# Design review: a nanobody against a phosphotyrosine phosphatase domain

The target is a phosphotyrosine protein phosphatase I domain-containing protein from a Syntrophobacteraceae bacterium, possibly represented here by a single domain.

Target sequence: MDEVQRKILFVCYGNACRSIMAEALARHYLGSSIQAASAGIAPLGHIPENTLLVLEELEVPSMGLHSKSIDAVPLDRFDCIINLSDMPLQAFIPRRFHDKVVDCHIQDPFGGSLDTYRKTRDLIEQVITNKLSGW

The starting binder is a 118-residue nanobody: EVQLQASGGGLVQPGGSLRLSCAASGITVGTYNMSWYRQAPGKQREVVATILIVGKLGYQDSVEGRFTISRDMAKNTVYLQMNSLKPEDTAVYFCNALRTGPGYRNYWGQGTQVTVSS

Co-folded model of the target and the binder:
Amino acid sequence: MDEVQRKILFVCYGNACRSIMAEALARHYLGSSIQAASAGIAPLGHIPENTLLVLEELEVPSMGLHSKSIDAVPLDRFDCIINLSDMPLQAFIPRRFHDKVVDCHIQDPFGGSLDTYRKTRDLIEQVITNKLSGW
Amino acid sequence: EVQLQASGGGLVQPGGSLRLSCAASGITVGTYNMSWYRQAPGKQREVVATILIVGKLGYQDSVEGRFTISRDMAKNTVYLQMNSLKPEDTAVYFCNALRTGPGYRNYWGQGTQVTVSS
């Protein structure tokens, strides 16, 4: 009866850093109440080691995470789409899903130091734990 | 230093065509995600079309099939070809250049007015 979980899609530019971290952190902290997925506007196609390392530092599982295109995601299955990028997601998804989009820009760590990845992870963790009820 | 000079707007009848140009200086358009935005009176600014660094194109549903974004690397210019114009396309159109990551940069051009009216 109460098996219906809120379904949340996290989107960033490459689905390699921010949205991967968000999917992992949301599963870890909120997996009993939400189903999390992630996608990219222009997927990198792999997950950088620094993304995995900063999740491992918090003992957050990363098994089964993959970099994938938003074009391959069935958007109608999600209740909310969290745009972690600064790109205009509305140019890349059908208008009927625009009301599901919540913009929550987080700086892209790609190409930065491990400490930059840690800061990004910590910001996303706070978004997940502090603002979930507002999604 | 960085300038995005938008031009090509004007008054046109419904069903007409216009080509907007965004001439860039101080940056190379091929190294930025380039977008056209528009803002109608009393409305929020909205994305119209985007061309990513990698060449992927995105369009708002209301303009897809009618508008085409393109870039000319040799002229360092981004274009918006607007066909089959409708009164609801009336707005000020803005060019945007965006690079994300540690080298974050976000530049806006001044607008060019497009008016579709009989």

The site on the target includes a largely nonpolar patch formed by Met87, Pro88, Ala91 and Phe92, the aromatic Tyr13, the acidic Asp71 and Asp86, and a loop running from Asp108 to Gly112. Numbering is sequential along each chain and follows no antibody scheme.

All structures and binding changes here are computational predictions, not observations. Each design makes replacements in the parent, the best binder up to that point, and is compared with it.

## The aromatic contacts and the CDR3 loop

With leucine 52 to threonine in CDR2 and leucine 98 to isoleucine in CDR3, the binder is predicted to lose affinity. Thr52 keeps leucine's contacts with target Tyr13 and Phe92 and adds a hydrogen bond to Tyr13, while binder Asn33 loses its own bond to that tyrosine. Ile98 still meets target Asp86. The design may give up nonpolar surface merely to trade one hydrogen bond for another, and it is dropped.

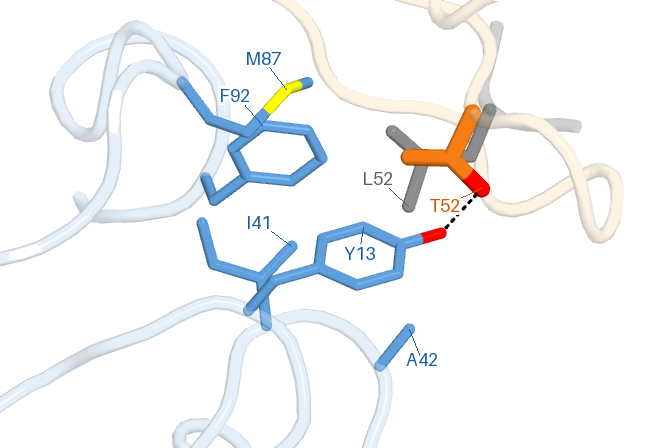
Leucine 52 to threonine, with the old side chain gray, the new one orange, and target residues including Tyr13 and Phe92 blue. Here and below, any dashes link polar atoms that lie close in one sampled model; only those that persist from model to model count as bonds in the text.

Proline 102 to histidine in CDR3 leaves predicted binding about as strong as before. Proline only grazes the target's Asp108 loop, whereas histidine lies against Gly111 and Gly112 and forms a backbone hydrogen bond with Phe110. The added contacts bring no clear benefit, so the parent stays.

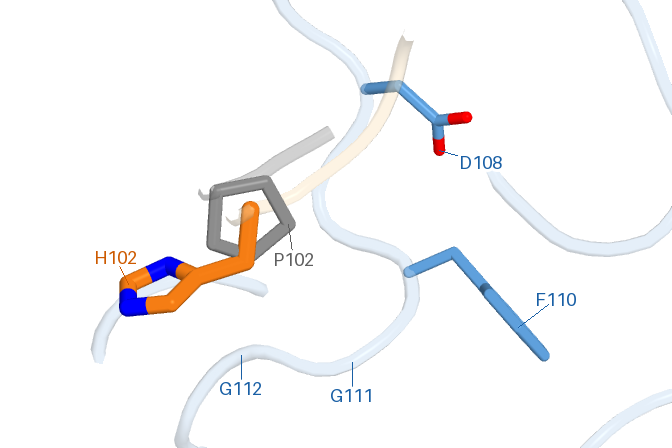
Proline 102 to histidine, beside target Asp108, Phe110, Gly111 and Gly112.

With threonine 50 to tyrosine and tyrosine 59 to phenylalanine, both in CDR2, the binder is expected to bind far less avidly. In the parent, Thr50 touches target Phe92 and the Tyr59 backbone bonds to that of target Ala91. The variant cannot be placed reliably, so crowding by a ring at position 50 is only a guess.

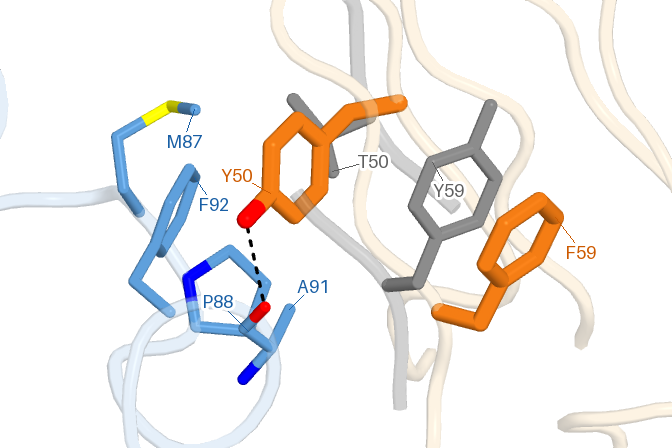
Threonine 50 to tyrosine and tyrosine 59 to phenylalanine, with target Pro88, Ala91 and Phe92.

Combining asparagine 33 to phenylalanine in CDR1 with proline 102 to arginine sharply decreases computed affinity. No dependable complex emerges. Phenylalanine cannot reproduce the side-chain hydrogen bond from Asn33 to target Tyr13, but either replacement could be responsible.

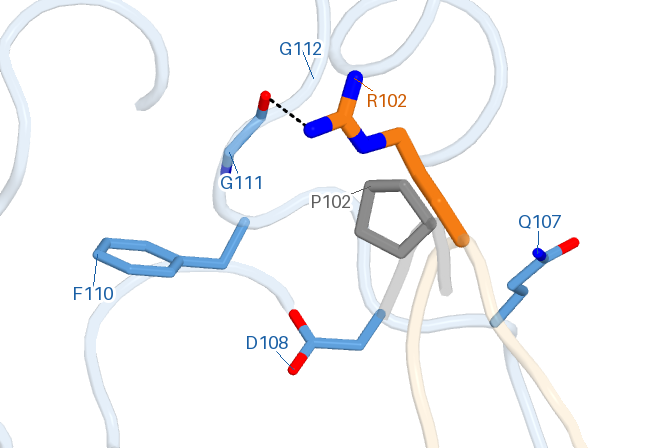
Proline 102 to arginine, near target Gln107, Asp108 and Phe110.

Swapped into the parent, threonine 50 to serine and threonine 100 to isoleucine hardly alter predicted binding. Serine still reaches target Phe92. In CDR3, Ile100 rests against target Tyr13, where threonine only brushed Asp86 and Asp108. The effects may be small or may cancel, and neither replacement is kept.

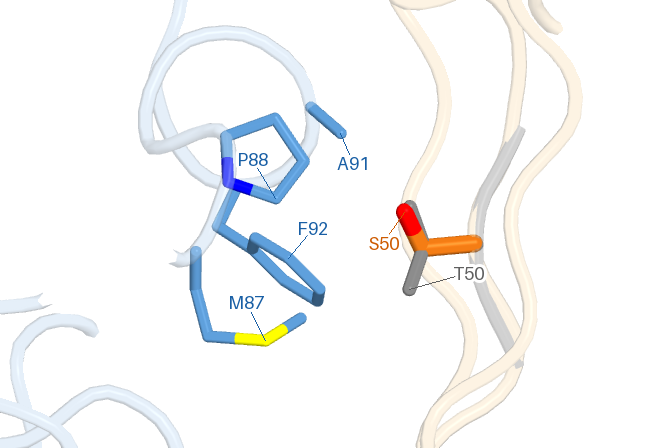
Threonine 50 to serine, with target Met87, Pro88 and Phe92.

The design with leucine 52 to valine and tyrosine 59 to leucine is predicted to lose much of its affinity. Val52 still touches target Tyr13 and Phe92, and Leu59 keeps the backbone bond to target Ala91. The contacts do not explain the loss.

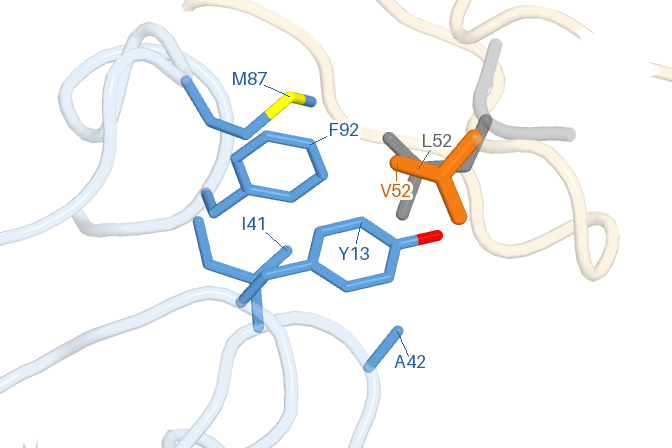
Leucine 52 to valine, with target Tyr13 and Phe92.

## Asp86 and the nonpolar patch

Proline 102 to histidine together with tyrosine 104 to arginine renders the binder more potent in modelled binding. Tyr104 in CDR3 scarcely reached target Asp86, but arginine forms a salt bridge with it. His102 makes backbone hydrogen bonds with target Asp108 and Phe110 and touches Gly112 and Thr116, while the backbone of binder Gly101 gains a bond to Asp108.

Because histidine alone was neutral, the gain appears to need Arg104, whose salt bridge may help seat the whole loop. Both replacements enter the parent.

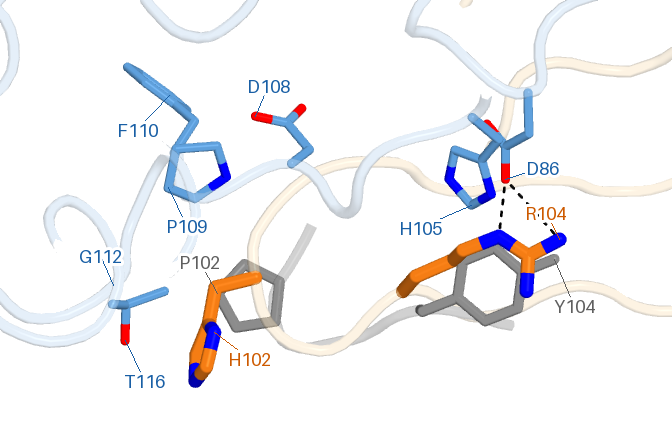
Proline 102 to histidine and tyrosine 104 to arginine, with target Asp86, Asp108, Phe110 and Thr116.

With threonine 50 to leucine, the binder is expected to bind more avidly. Leucine keeps the contact with target Phe92 and extends to Pro88. A longer, wholly nonpolar side chain probably suits this patch better, even though binder Asn33, Tyr37 and Val47 lose contacts with target Met87, Pro88 and Ala91, respectively. Leu50 is carried forward.

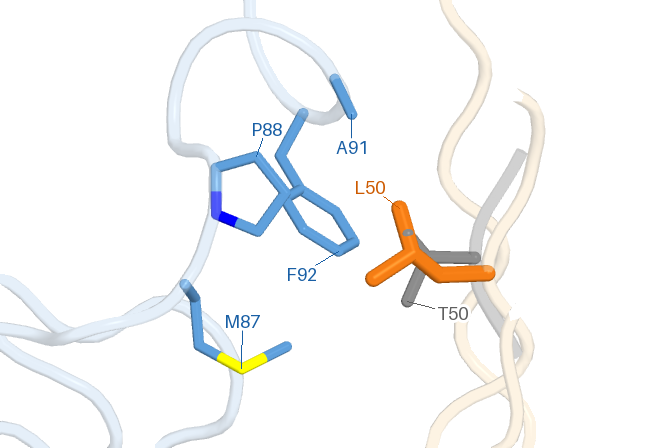
Threonine 50 to leucine, with target Met87, Pro88, Ala91 and Phe92.

## Along the Asp108 loop

Computed affinity falls steeply with valine 54 to histidine in CDR2 and glycine 101 to methionine in CDR3. Position 54 stays at the fringe of target Ala42. Met101 touches target Phe110 but gives up glycine's backbone bond to Asp108, and binder His102 loses its own Asp108 bond and its contacts with Gly112 and Thr116. This suggests a displaced CDR3, although the two replacements are not separated.

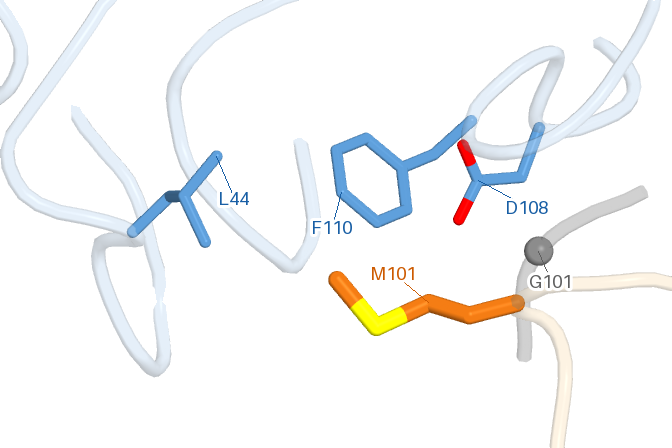
Glycine 101 to methionine, with target Leu44, Asp108 and Phe110.

Introduced into the parent, histidine 102 to phenylalanine makes little difference to predicted binding. Both backbone bonds, to target Asp108 and Phe110, survive along with the Gly112 and Thr116 contacts. The polar atoms of the imidazole ring thus seem dispensable, though the parent keeps histidine.

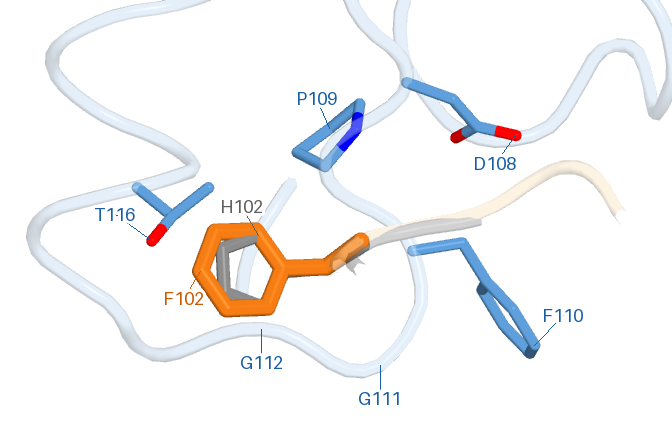
Histidine 102 to phenylalanine, with target Asp108 through Gly112 and Thr116.

The glycine 101 to arginine variant is predicted to lose a great deal of affinity. Arginine forms a salt bridge with target Asp108 and lies against Phe110, but glycine's backbone bond disappears, as do both backbone bonds of binder His102. Complementary charge does not compensate. As with methionine, a bulky side chain here probably holds the two loops apart.

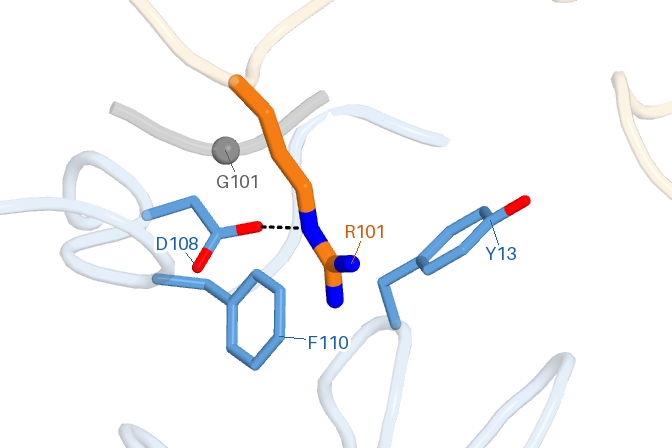
Glycine 101 to arginine, with target Tyr13, Asp108 and Phe110.

## The CDR2 face

Leucine 50 to isoleucine with glycine 58 to methionine renders predicted binding far weaker. In the parent, Leu50 covers target Pro88 and Phe92, and Gly58 sits at the edge of Ala91 and Phe92. Branching near the backbone at 50 or added bulk at 58 could spoil that fit, but there is no trustworthy structure to consult.

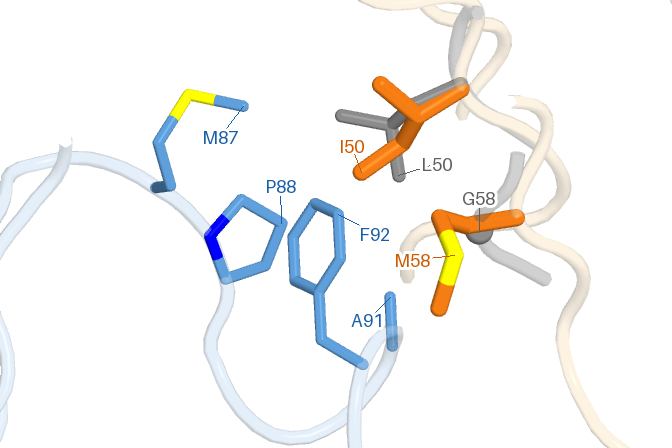
Leucine 50 to isoleucine and glycine 58 to methionine, with target Pro88, Ala91 and Phe92.

With lysine 56 to tyrosine and tyrosine 59 to aspartate, the binder is expected to bind much less avidly, and its placement is uncertain. The parent's Lys56 pairs with target Asp71, bonds to the Ile41 backbone and leans on Phe92. Tyrosine cannot supply that charge, while aspartate might disturb the backbone bond from position 59 to target Ala91. Either could contribute.

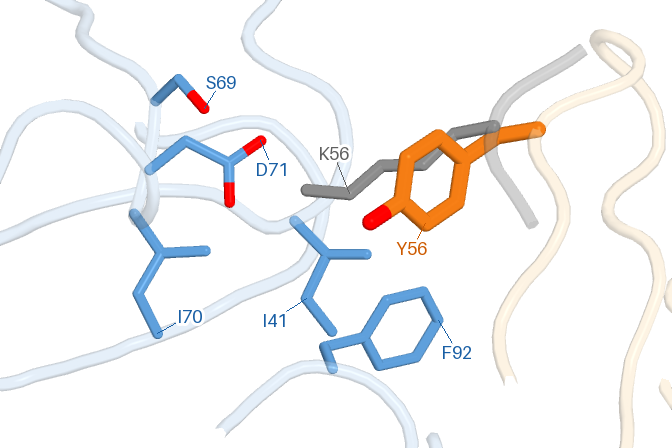
Lysine 56 to tyrosine, with target Ile41, Asp71 and Phe92.

## Polar contacts across the site

Computed affinity is roughly maintained with leucine 98 to threonine and histidine 102 to glutamine. Position 98 loses its marginal contact with target Asp86 and Met87. Gln102 keeps the backbone bond to target Phe110, reaches the Asp108 backbone through its side chain, and touches Pro109, Gly111, Gly112 and Thr116. Position 102 apparently needs no ring. The parent is unchanged.

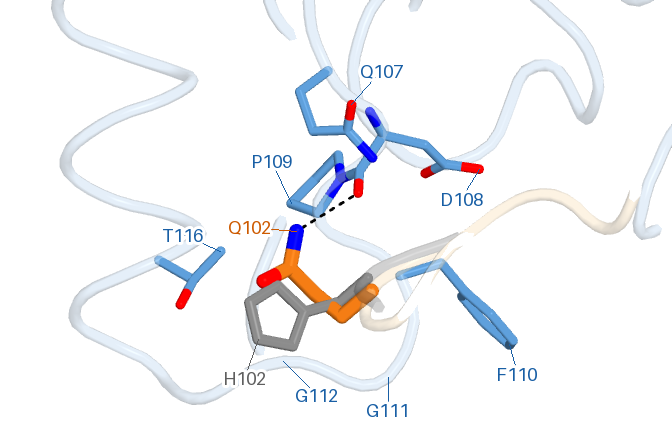
Histidine 102 to glutamine, with target Gln107 through Gly112 and Thr116.

Swapped into the parent, arginine 104 to lysine leaves predicted binding about level. The salt bridge to target Asp86 persists, suggesting that positive charge matters more than the shape of the group carrying it. Arginine stays.

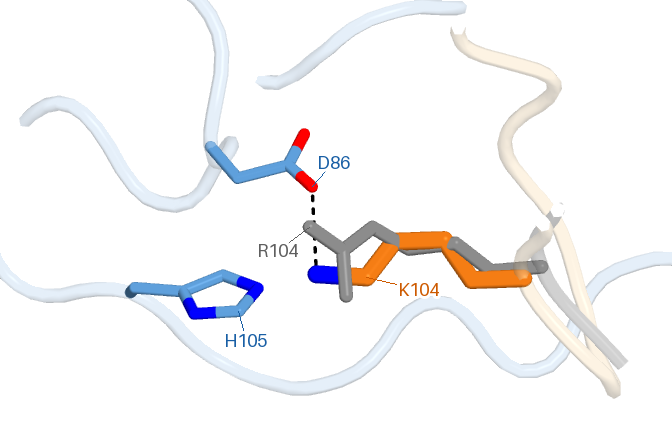
Arginine 104 to lysine, with target Asp86 and His105.

The tyrosine 59 to proline variant is predicted to suffer a large drop in affinity. Proline touches target Ala91, but the backbone hydrogen bond is gone, plausibly because proline has no amide hydrogen to donate. Binder Asp61 also stops packing against target Arg95. The bond may not be the whole story at this position, since the earlier design containing Leu59 kept it and still fared badly.

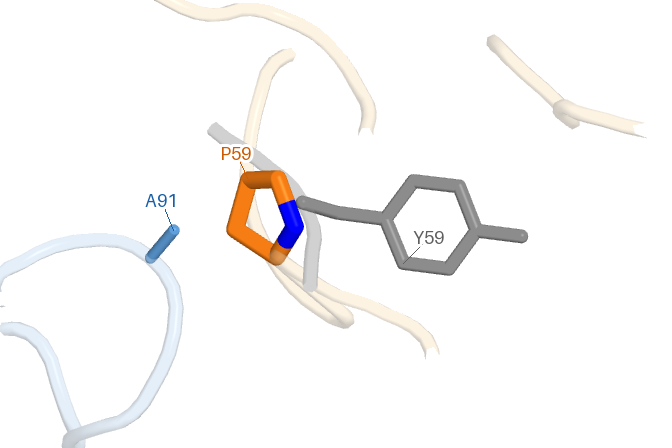
Tyrosine 59 to proline, beside target Ala91.

Asparagine 33 to aspartate with leucine 98 to glutamine renders the binder more potent in modelled binding. Asp33 bonds to and rests against target Tyr13 as asparagine did, and Gln98 remains peripheral to target Asp86 and Met87. The new contacts arise elsewhere: binder Thr100 touches Tyr13 and bonds to target Asp108, and binder Asp61 bonds to target His98. A subtle resettling of the interface may explain the gain, which cannot be assigned to either replacement alone. Both are kept.

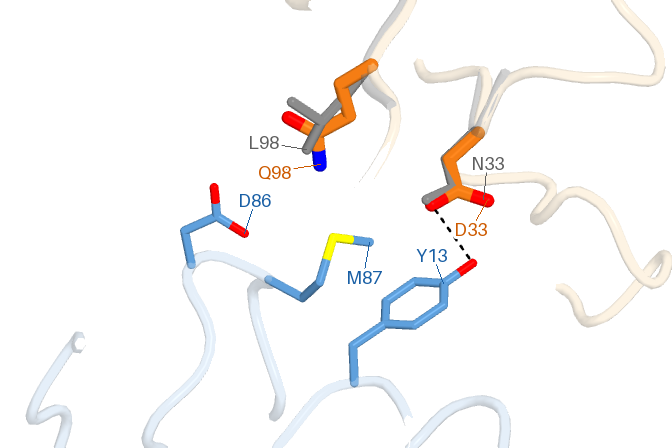
Asparagine 33 to aspartate and leucine 98 to glutamine, with target Tyr13, Asp86 and Met87.

## The whole interface

The best design carries Asp33, Leu50, Gln98, His102 and Arg104. It is predicted to bind far better than the starting nanobody, and its interface is modelled with confidence.

Final sequence: EVQLQASGGGLVQPGGSLRLSCAASGITVGTYDMSWYRQAPGKQREVVALILIVGKLGYQDSVEGRFTISRDMAKNTVYLQMNSLKPEDTAVYFCNAQRTGHGRRNYWGQGTQVTVSS

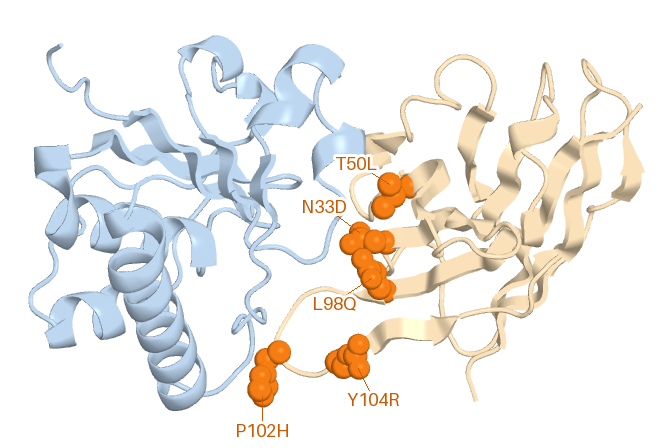
The final complex, with the target pale blue, the binder pale orange, and side chains that differ from the start as orange spheres.

The predictions favor a binder that covers the target's nonpolar patch with leucines: one at 50 against Pro88 and Phe92, and one at 52 against Phe92. Around them, they favor keeping Lys56 for target Asp71, Tyr59 for the target Ala91 backbone, and Asp61 for target Arg95 and His98. A small hydrogen-bonding residue at 33 suits target Tyr13, with aspartate doing best when accompanied by Gln98.

In CDR3, they favor a positive charge at 104, arginine or lysine, facing target Asp86, and a close approach of Thr100, Gly101 and residue 102 to the target's Asp108 loop. Position 102 accepts histidine, phenylalanine or, in the one pairing tried, glutamine.

They argue most directly against bulk at 101 and proline at 59. Designs with aromatic replacements at 33, 50 or 56, smaller residues at 52, or methionine at 58 also fare poorly, although each carries a second replacement. On this target, a new side-chain contact is not expected to repay the loss of the backbone hydrogen bonds.